Target, the transcriptional repressor NrdR: MRCPKCGATKSSVIDSRQAEEGNTIRRRRECDECQHRFTTYERVEERTLVVVKKDGTREQFSRDKIFNGIIRSAQKRPVSSDEINMVVNRIEQKLRGRNENEIQSEDIGSLVMEELAELDEITYVRFASVYRSFKDVSELESLLQQITQSSKKKKER

Starting design, a 66-residue minibinder: SVNYDGLSPEERAAAIAADRKDVGKLDKELARLMRMWASGEGDAEEILRKIMAVLKKMIKYDNPHF

Folding the sequences together gives this model.
Amino acid sequence: MRCPKCGATKSSVIDSRQAEEGNTIRRRRECDECQHRFTTYERVEERTLVVVKKDGTREQFSRDKIFNGIIRSAQKRPVSSDEINMVVNRIEQKLRGRNENEIQSEDIGSLVMEELAELDEITYVRFASVYRSFKDVSELESLLQQITQSSKKKKER
Amino acid sequence: SVNYDGLSPEERAAAIAADRKDVGKLDKELARLMRMWASGEGDAEEILRKIMAVLKKMIKYDNPHF
Repeated sequence: MRCPKCGATKSSVIDSRQAEEGNTIRRRRECDECQHRFTTYERVEERTLVVVKKDGTREQFSRDKIFNGIIRSAQKRPVSSDEINMVVNRIEQKLRGRNENEIQSEDIGSLVMEELAELDEITYVRFASVYRSFKDVSELESLLQQITQSSKKKKER
Repeated sequence: SVNYDGLSPEERAAAIAADRKDVGKLDKELARLMRMWASGEGDAEEILRKIMAVLKKMIKYDNPHF
């Protein structure tokens, strides 16, 4: 760590404390050369996750957008905000676990539908109808058949 | 999305309350229709068309984007 006064690279930590709810370590340092005291902050580097839209525009990944998209389709359903937060956490973990810093918006929508199919069937159908903009009855029928197959798969396990 | 801009406080409250009632009615109808479809009783094509009609009415209350 370079001293801001003299540029020497050797310093000693004289105090360390947690800050920002444990996300940051605040350290007091003293330069070994000039005894100047200064403060440093240490935090985990958060990798930027970028969403690529269908039109090619790029936006920063937003948990709030996913949460809000689900909560509107879950209106009047027996689905808690805690359950929705857990869905968003799992989706974020899956996305950040990839060996890529860019993700397609279509991939997010697909992950949301996978999660909602297990959470609440009606929320799932509502979300899918908006996300896919169903044109005819055959698309709806295919979706409902997927729900039935998912239920049978759970029973067999 | 439903837009309440330009309404007085009283008008906005009334519009929100009416929308919540409407969503509640649509949710109950959707649940009923999906149970009928799952049971296999009745005309499946007619039930699917009714489900589509309910879903189309719900679009204005549901958030389409992220």

The site on NrdR was largely helical, with a basic patch (R72, K76, R77, R126) beside a hydrophobic stretch running from I122, V125 and V130 to F134, V137, L140 and L144. On binder helix 1, D27 formed salt bridges with target R77 and R126, while V23, L30, M34 and W37 provided packing. Helix 2 laid L48, I51, M52, L55 and M58 along the site and paired D62 with target R126, and the loop after it added P64 and F66. All structures were computed, and each change in binding reflects a model's assessment of the variant's interface, not a measurement. Each trial was compared with the best design up to that point, called the parent sequence.

Trial 1, A31G/S39A/N63D, gave higher predicted affinity and became the parent sequence. In the binder's terminal loop, N63 had only grazed target R72 and V130, whereas D63 settled against V130. On helix 1, position 31 stayed marginal and position 39 made no lasting contact. An aspartate near the basic patch plausibly helped, although no edit was tested alone.

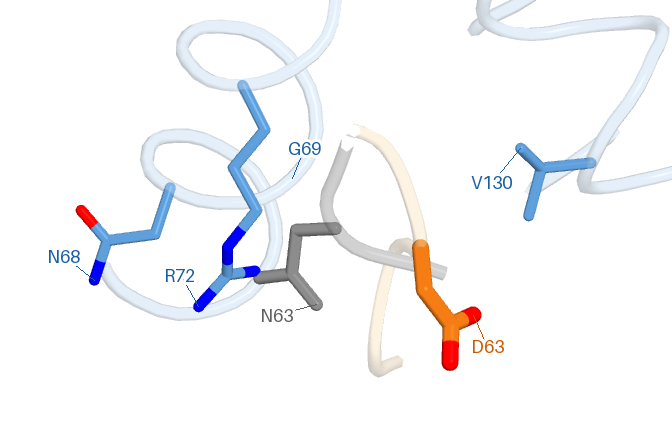
N63D, with the old side chain in gray, the new one in orange and target N68, G69, R72 and V130 in blue. These views use one predicted model apiece and draw its polar contacts as dashes; the discussion ignores those that don't recur across predictions.

In trial 2, L48F/L55I/D63L was predicted to destabilize the complex severely. On helix 2, L48 had rested on target V137, L140 and E141, and L55 on V125, R126 and S129. The variant could not be placed reliably, so the effects of added bulk, altered branching and lost loop charge could not be separated.

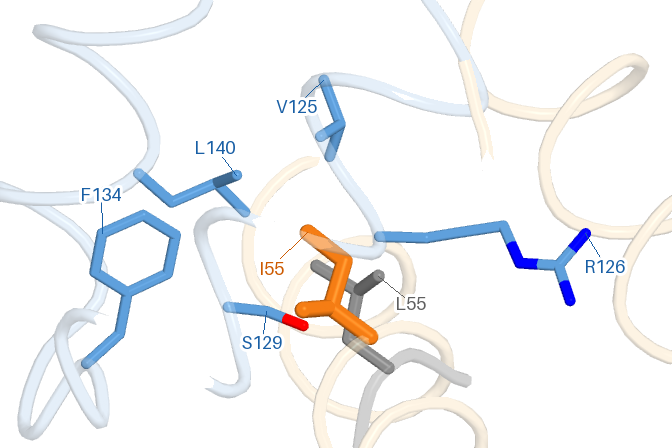
L55I, overlaid on the earlier pose, with target V125, R126 and S129.

Trial 3 made the single edit L48Y, and predicted affinity was much lower. No dependable binding mode remained. The space that leucine filled among target V137, L140 and E141 probably could not comfortably take a larger, rigid ring.

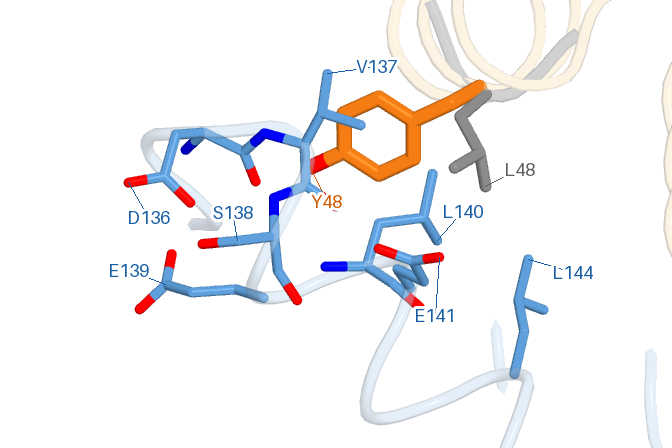
L48Y, overlaid on the earlier pose, with target V137, L140 and E141.

Predicted affinity also fell sharply in trial 4, R20H/L55R/D62E, which yielded no trustworthy structure. R20 on helix 1 had scarcely reached target K76, but L55 and D62 had both engaged target R126. Putting an arginine beside that arginine was a likely, though unisolated, cause.

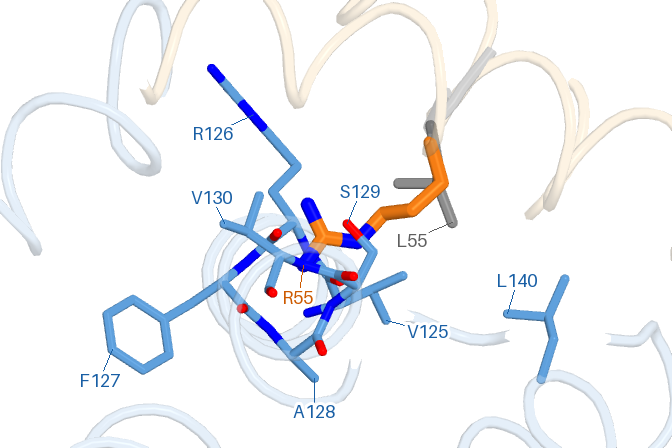
L55R, overlaid on the earlier pose, with target V125, R126 and S129.

Trial 5, D62T, was predicted to stabilize the complex and was carried forward. Threonine traded the salt bridge with target R126 for a hydrogen bond and extended its packing to S73 and V130. Binder D27 also lost its bridge to R126, suggesting that the closer fit outweighed the lost charge pairing.

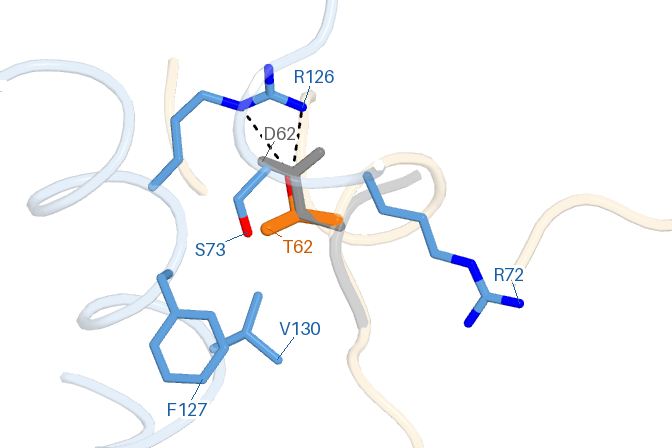
D62T beside target S73, R126 and V130.

G24Q/M52F/T62M, in trial 6, lowered predicted affinity greatly. It removed the threonine hydroxyl near target R126, put a rigid ring where M52 had met target F134, D136 and L140, and enlarged a helix 1 glycine close to target K76. With the binder's placement uncertain, no single cause could be assigned.

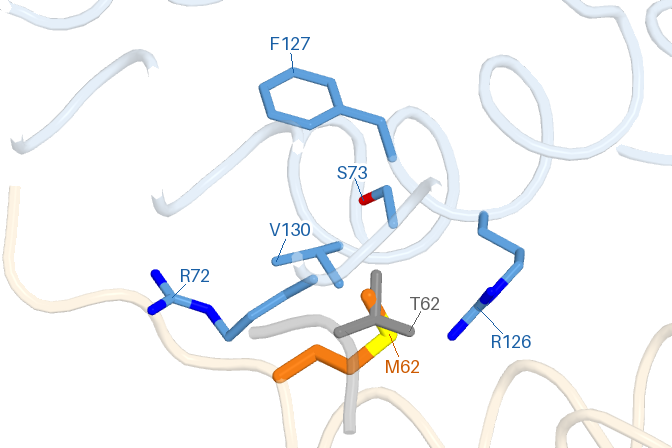
T62M beside target S73, R126 and V130.

Trial 7, I51M/M52H/P64Q, brought a large predicted destabilization. Binder position 51 shifted from target L140 to L144, and H52 touched D136 and V137 but not F134 or L140. In the loop, Q64 gained a hydrogen bond to target S73 while T62 lost its own to R126. Rearranged packing around L140 may have contributed.

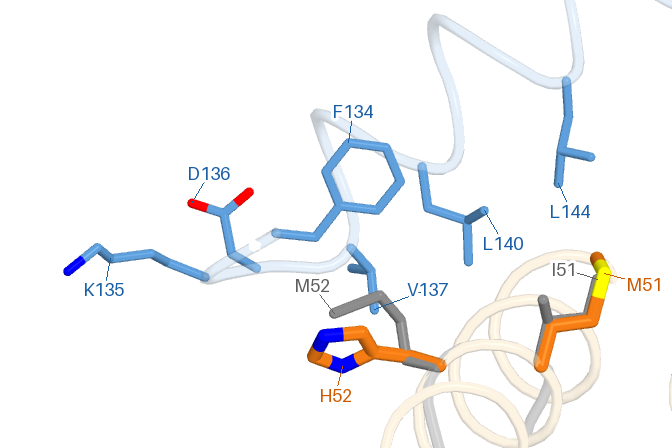
M52H and I51M among target F134, D136, L140 and L144.

For trial 8, R20M/L48F/D63E, predicted affinity was far lower. Yet M20 now lay against target K76, F48 additionally reached L144, and E63 met V130 while keeping a backbone hydrogen bond to R72. Binder M52 and F66 lost touch with target D136 and G109, respectively. These contacts did not explain so large a drop, though it echoed the earlier rings at position 48.

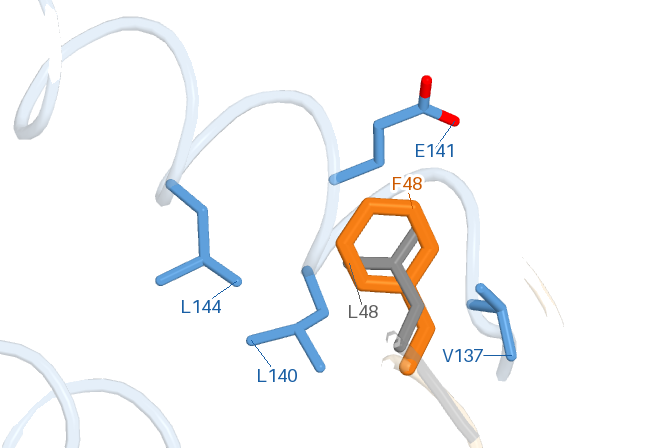
L48F among target V137, L140, E141 and L144.

In trial 9, V23W/W37I/I51W left the complex predicted to be much less stable, with no credible arrangement. Tryptophans replaced the smaller residues facing target Q75 and L140, while the one that had covered target L144 and Q145 was removed. Crowding, lost coverage or both could have been responsible.

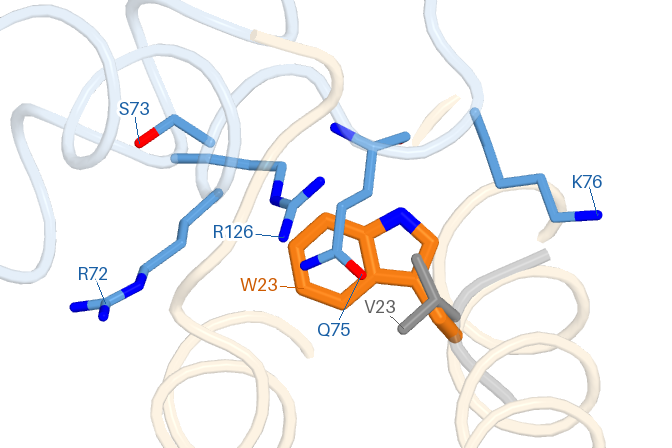
V23W, overlaid on the earlier pose, with target Q75, K76 and R126.

Trial 10, W37L/L55A/F66L, reduced predicted affinity steeply. All three edits shrank hydrophobic side chains at the interface, including the binder's terminal F66, which had nestled against target K65, I108, G109 and F127. Lost packing was a reasonable explanation, but the new contacts could not be modelled reliably.

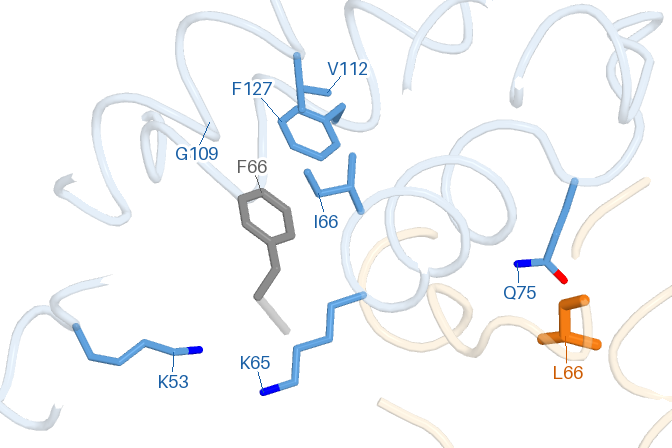
F66L, overlaid on the earlier pose, with target K65, G109 and F127.

Trial 11, R20T/M52E/I59V, left predicted affinity essentially unchanged, and the parent sequence was retained. Binder positions 20 and 59 stayed peripheral. E52 only brushed target D136, V137 and L140, where methionine had sat against F134, D136 and L140, so that packing appeared dispensable in this combination.

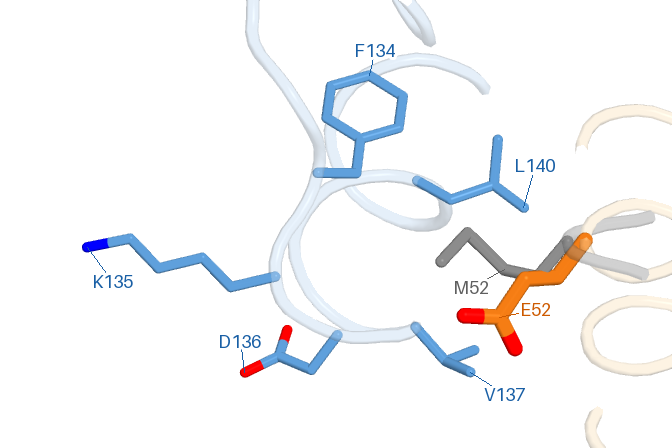
M52E near target F134, D136, V137 and L140.

G31V/L48V/M52E, in trial 12, was likewise predicted to be about neutral and was not kept. V31 made firmer contact with target I122, V48 preserved leucine's partners, and E52 leaned only on L140. Position 48 thus seemed to tolerate a smaller aliphatic residue, although new packing by binder V31, I51 and L55 may have offset losses.

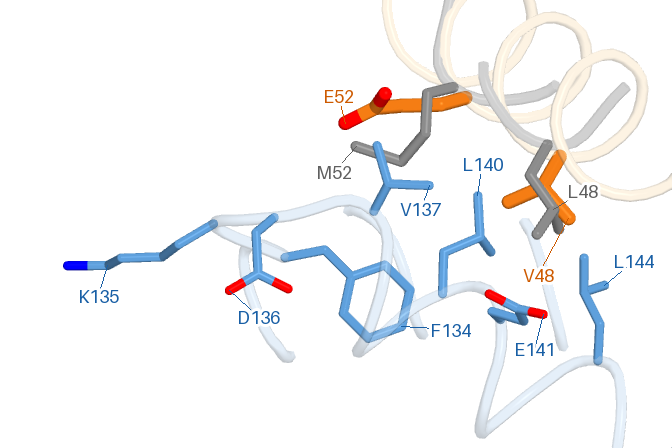
L48V and M52E with target D136, V137, L140 and E141.

Predicted affinity was higher in trial 13, I47V/M58L/T62D, which became the parent sequence. Within helix 2, V47 stayed clear of the target and L58 lay against target R126 as methionine had. The salt bridges from binder D62 and D27 to R126 returned. Because threonine had beaten aspartate in trial 5, the gain probably depended on one or both accompanying edits, perhaps through leucine positioning R126.

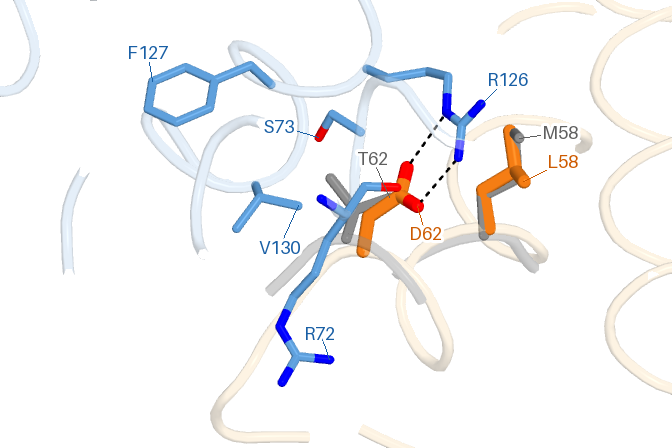
T62D and M58L around target S73, R126 and V130.

Trial 14, M52K alone, was predicted to destabilize the complex strongly, and no convincing binding mode was found. Lysine placed a charge where methionine had covered target F134, D136, V137 and L140. Since glutamate had been tolerated in combinations, the sign of the charge may have mattered, though the nearby acidic D136 would have suggested the opposite preference.

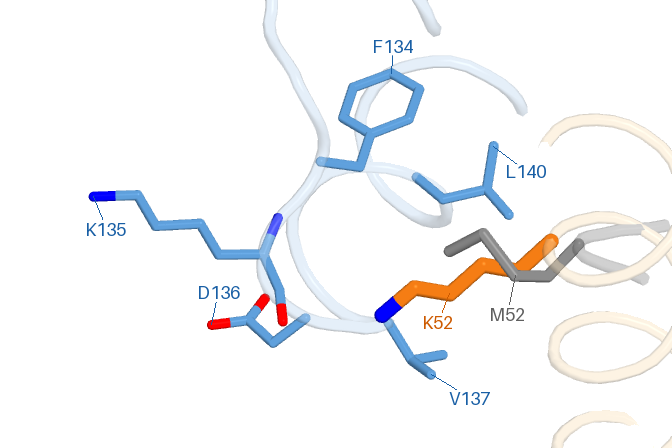
M52K near target F134, D136, V137 and L140.

In trial 15, V23E/L48M/D62E gave much lower predicted affinity. E23 added a salt bridge to target R126, E62 kept its own and hydrogen-bonded to S73, and M48 extended to V137 and L144. Binder M52 lost target V137, and the loop contacts rearranged. The longer side chains may have disturbed the fit, but the contacts offered no clear explanation.

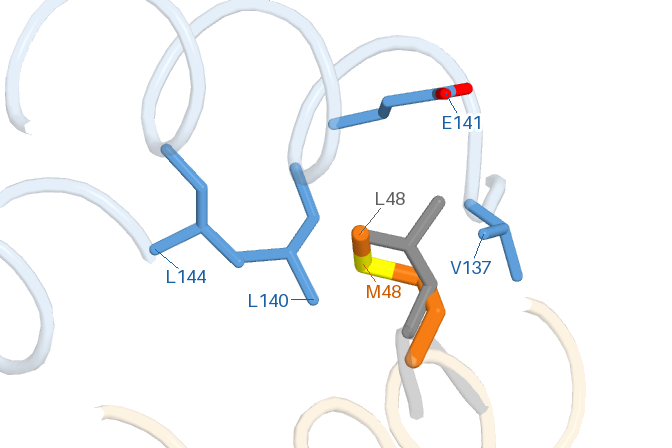
L48M among target V137, L140, E141 and L144.

A large predicted destabilization followed R20K/L55V/L58V in trial 16, with no reliable placement. Binder R20 had been marginal, whereas L55 had spanned target V125, R126, S129 and L140, and L58 had flanked R126. Valine is shorter than leucine and less suited to helices, so helix 2 may have lost both reach and stability.

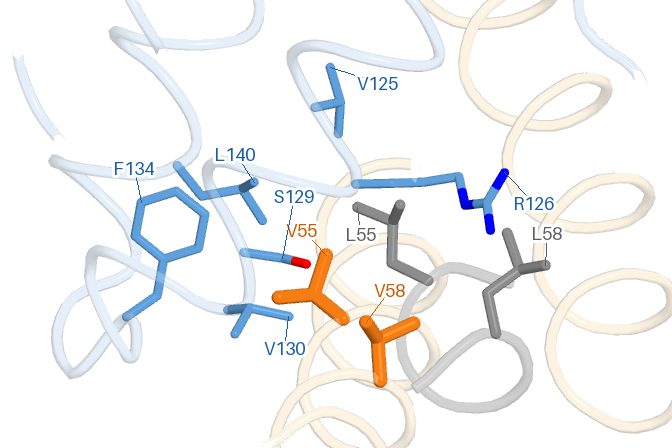
L55V and L58V with target V125, R126, S129 and L140.

Trial 17, S1D, lowered predicted affinity markedly. The binder's N-terminal serine had only skimmed target R72, and aspartate made no persistent contact. Binder M34, L55 and P64 lost their packing with target E121, L140 and R72, respectively, but why so peripheral an edit cost so much remained unclear.

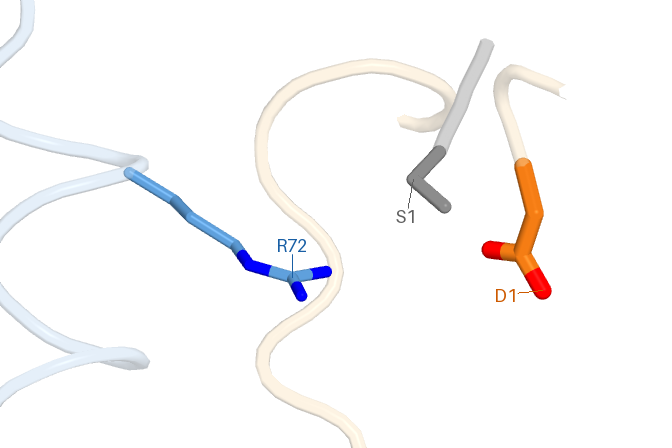
S1D with target R72.

The best design came from trial 13 and carried A31G/S39A/I47V/M58L/N63D, with a confidently modelled interface and far higher predicted affinity than the start: SVNYDGLSPEERAAAIAADRKDVGKLDKELGRLMRMWAAGEGDAEEVLRKIMAVLKKLIKYDDPHF

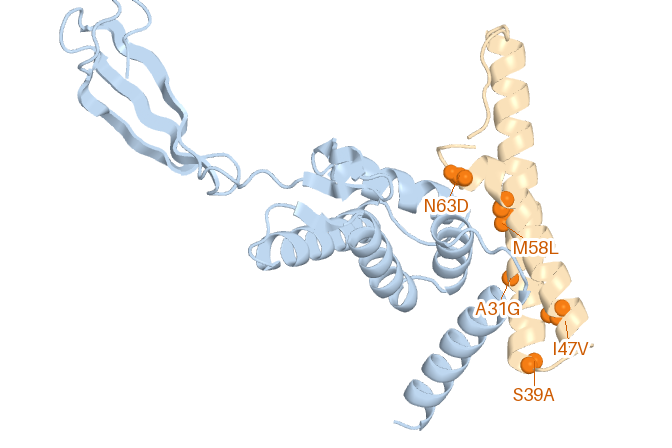
The final complex, with NrdR in pale blue, the binder in pale orange and side chains that differ from the start as orange spheres.

Overall, the predictions favored a binder that met the basic patch with aspartates and the adjoining stretch with closely fitting hydrophobic side chains. Target R126 was central, paired with binder D27 and D62 and flanked by L30, L55 and L58, although threonine also served well at 62. Binder M34, W37, L48, I51 and M52 covered the surface from target I122 to L144, while V23, D63 and P64 met target Q75, V130 and R72. Leucine, or possibly valine, suited position 48, and every variant that replaced L55 fared much worse, though always alongside other edits. The clearest things to avoid were tyrosine at 48, lysine at 52 and aspartate at 1. Combined edits also argued against phenylalanine or methionine at 48, longer residues at 62 and replacement of W37 or I51. Additional contacts alone did not ensure higher predicted affinity.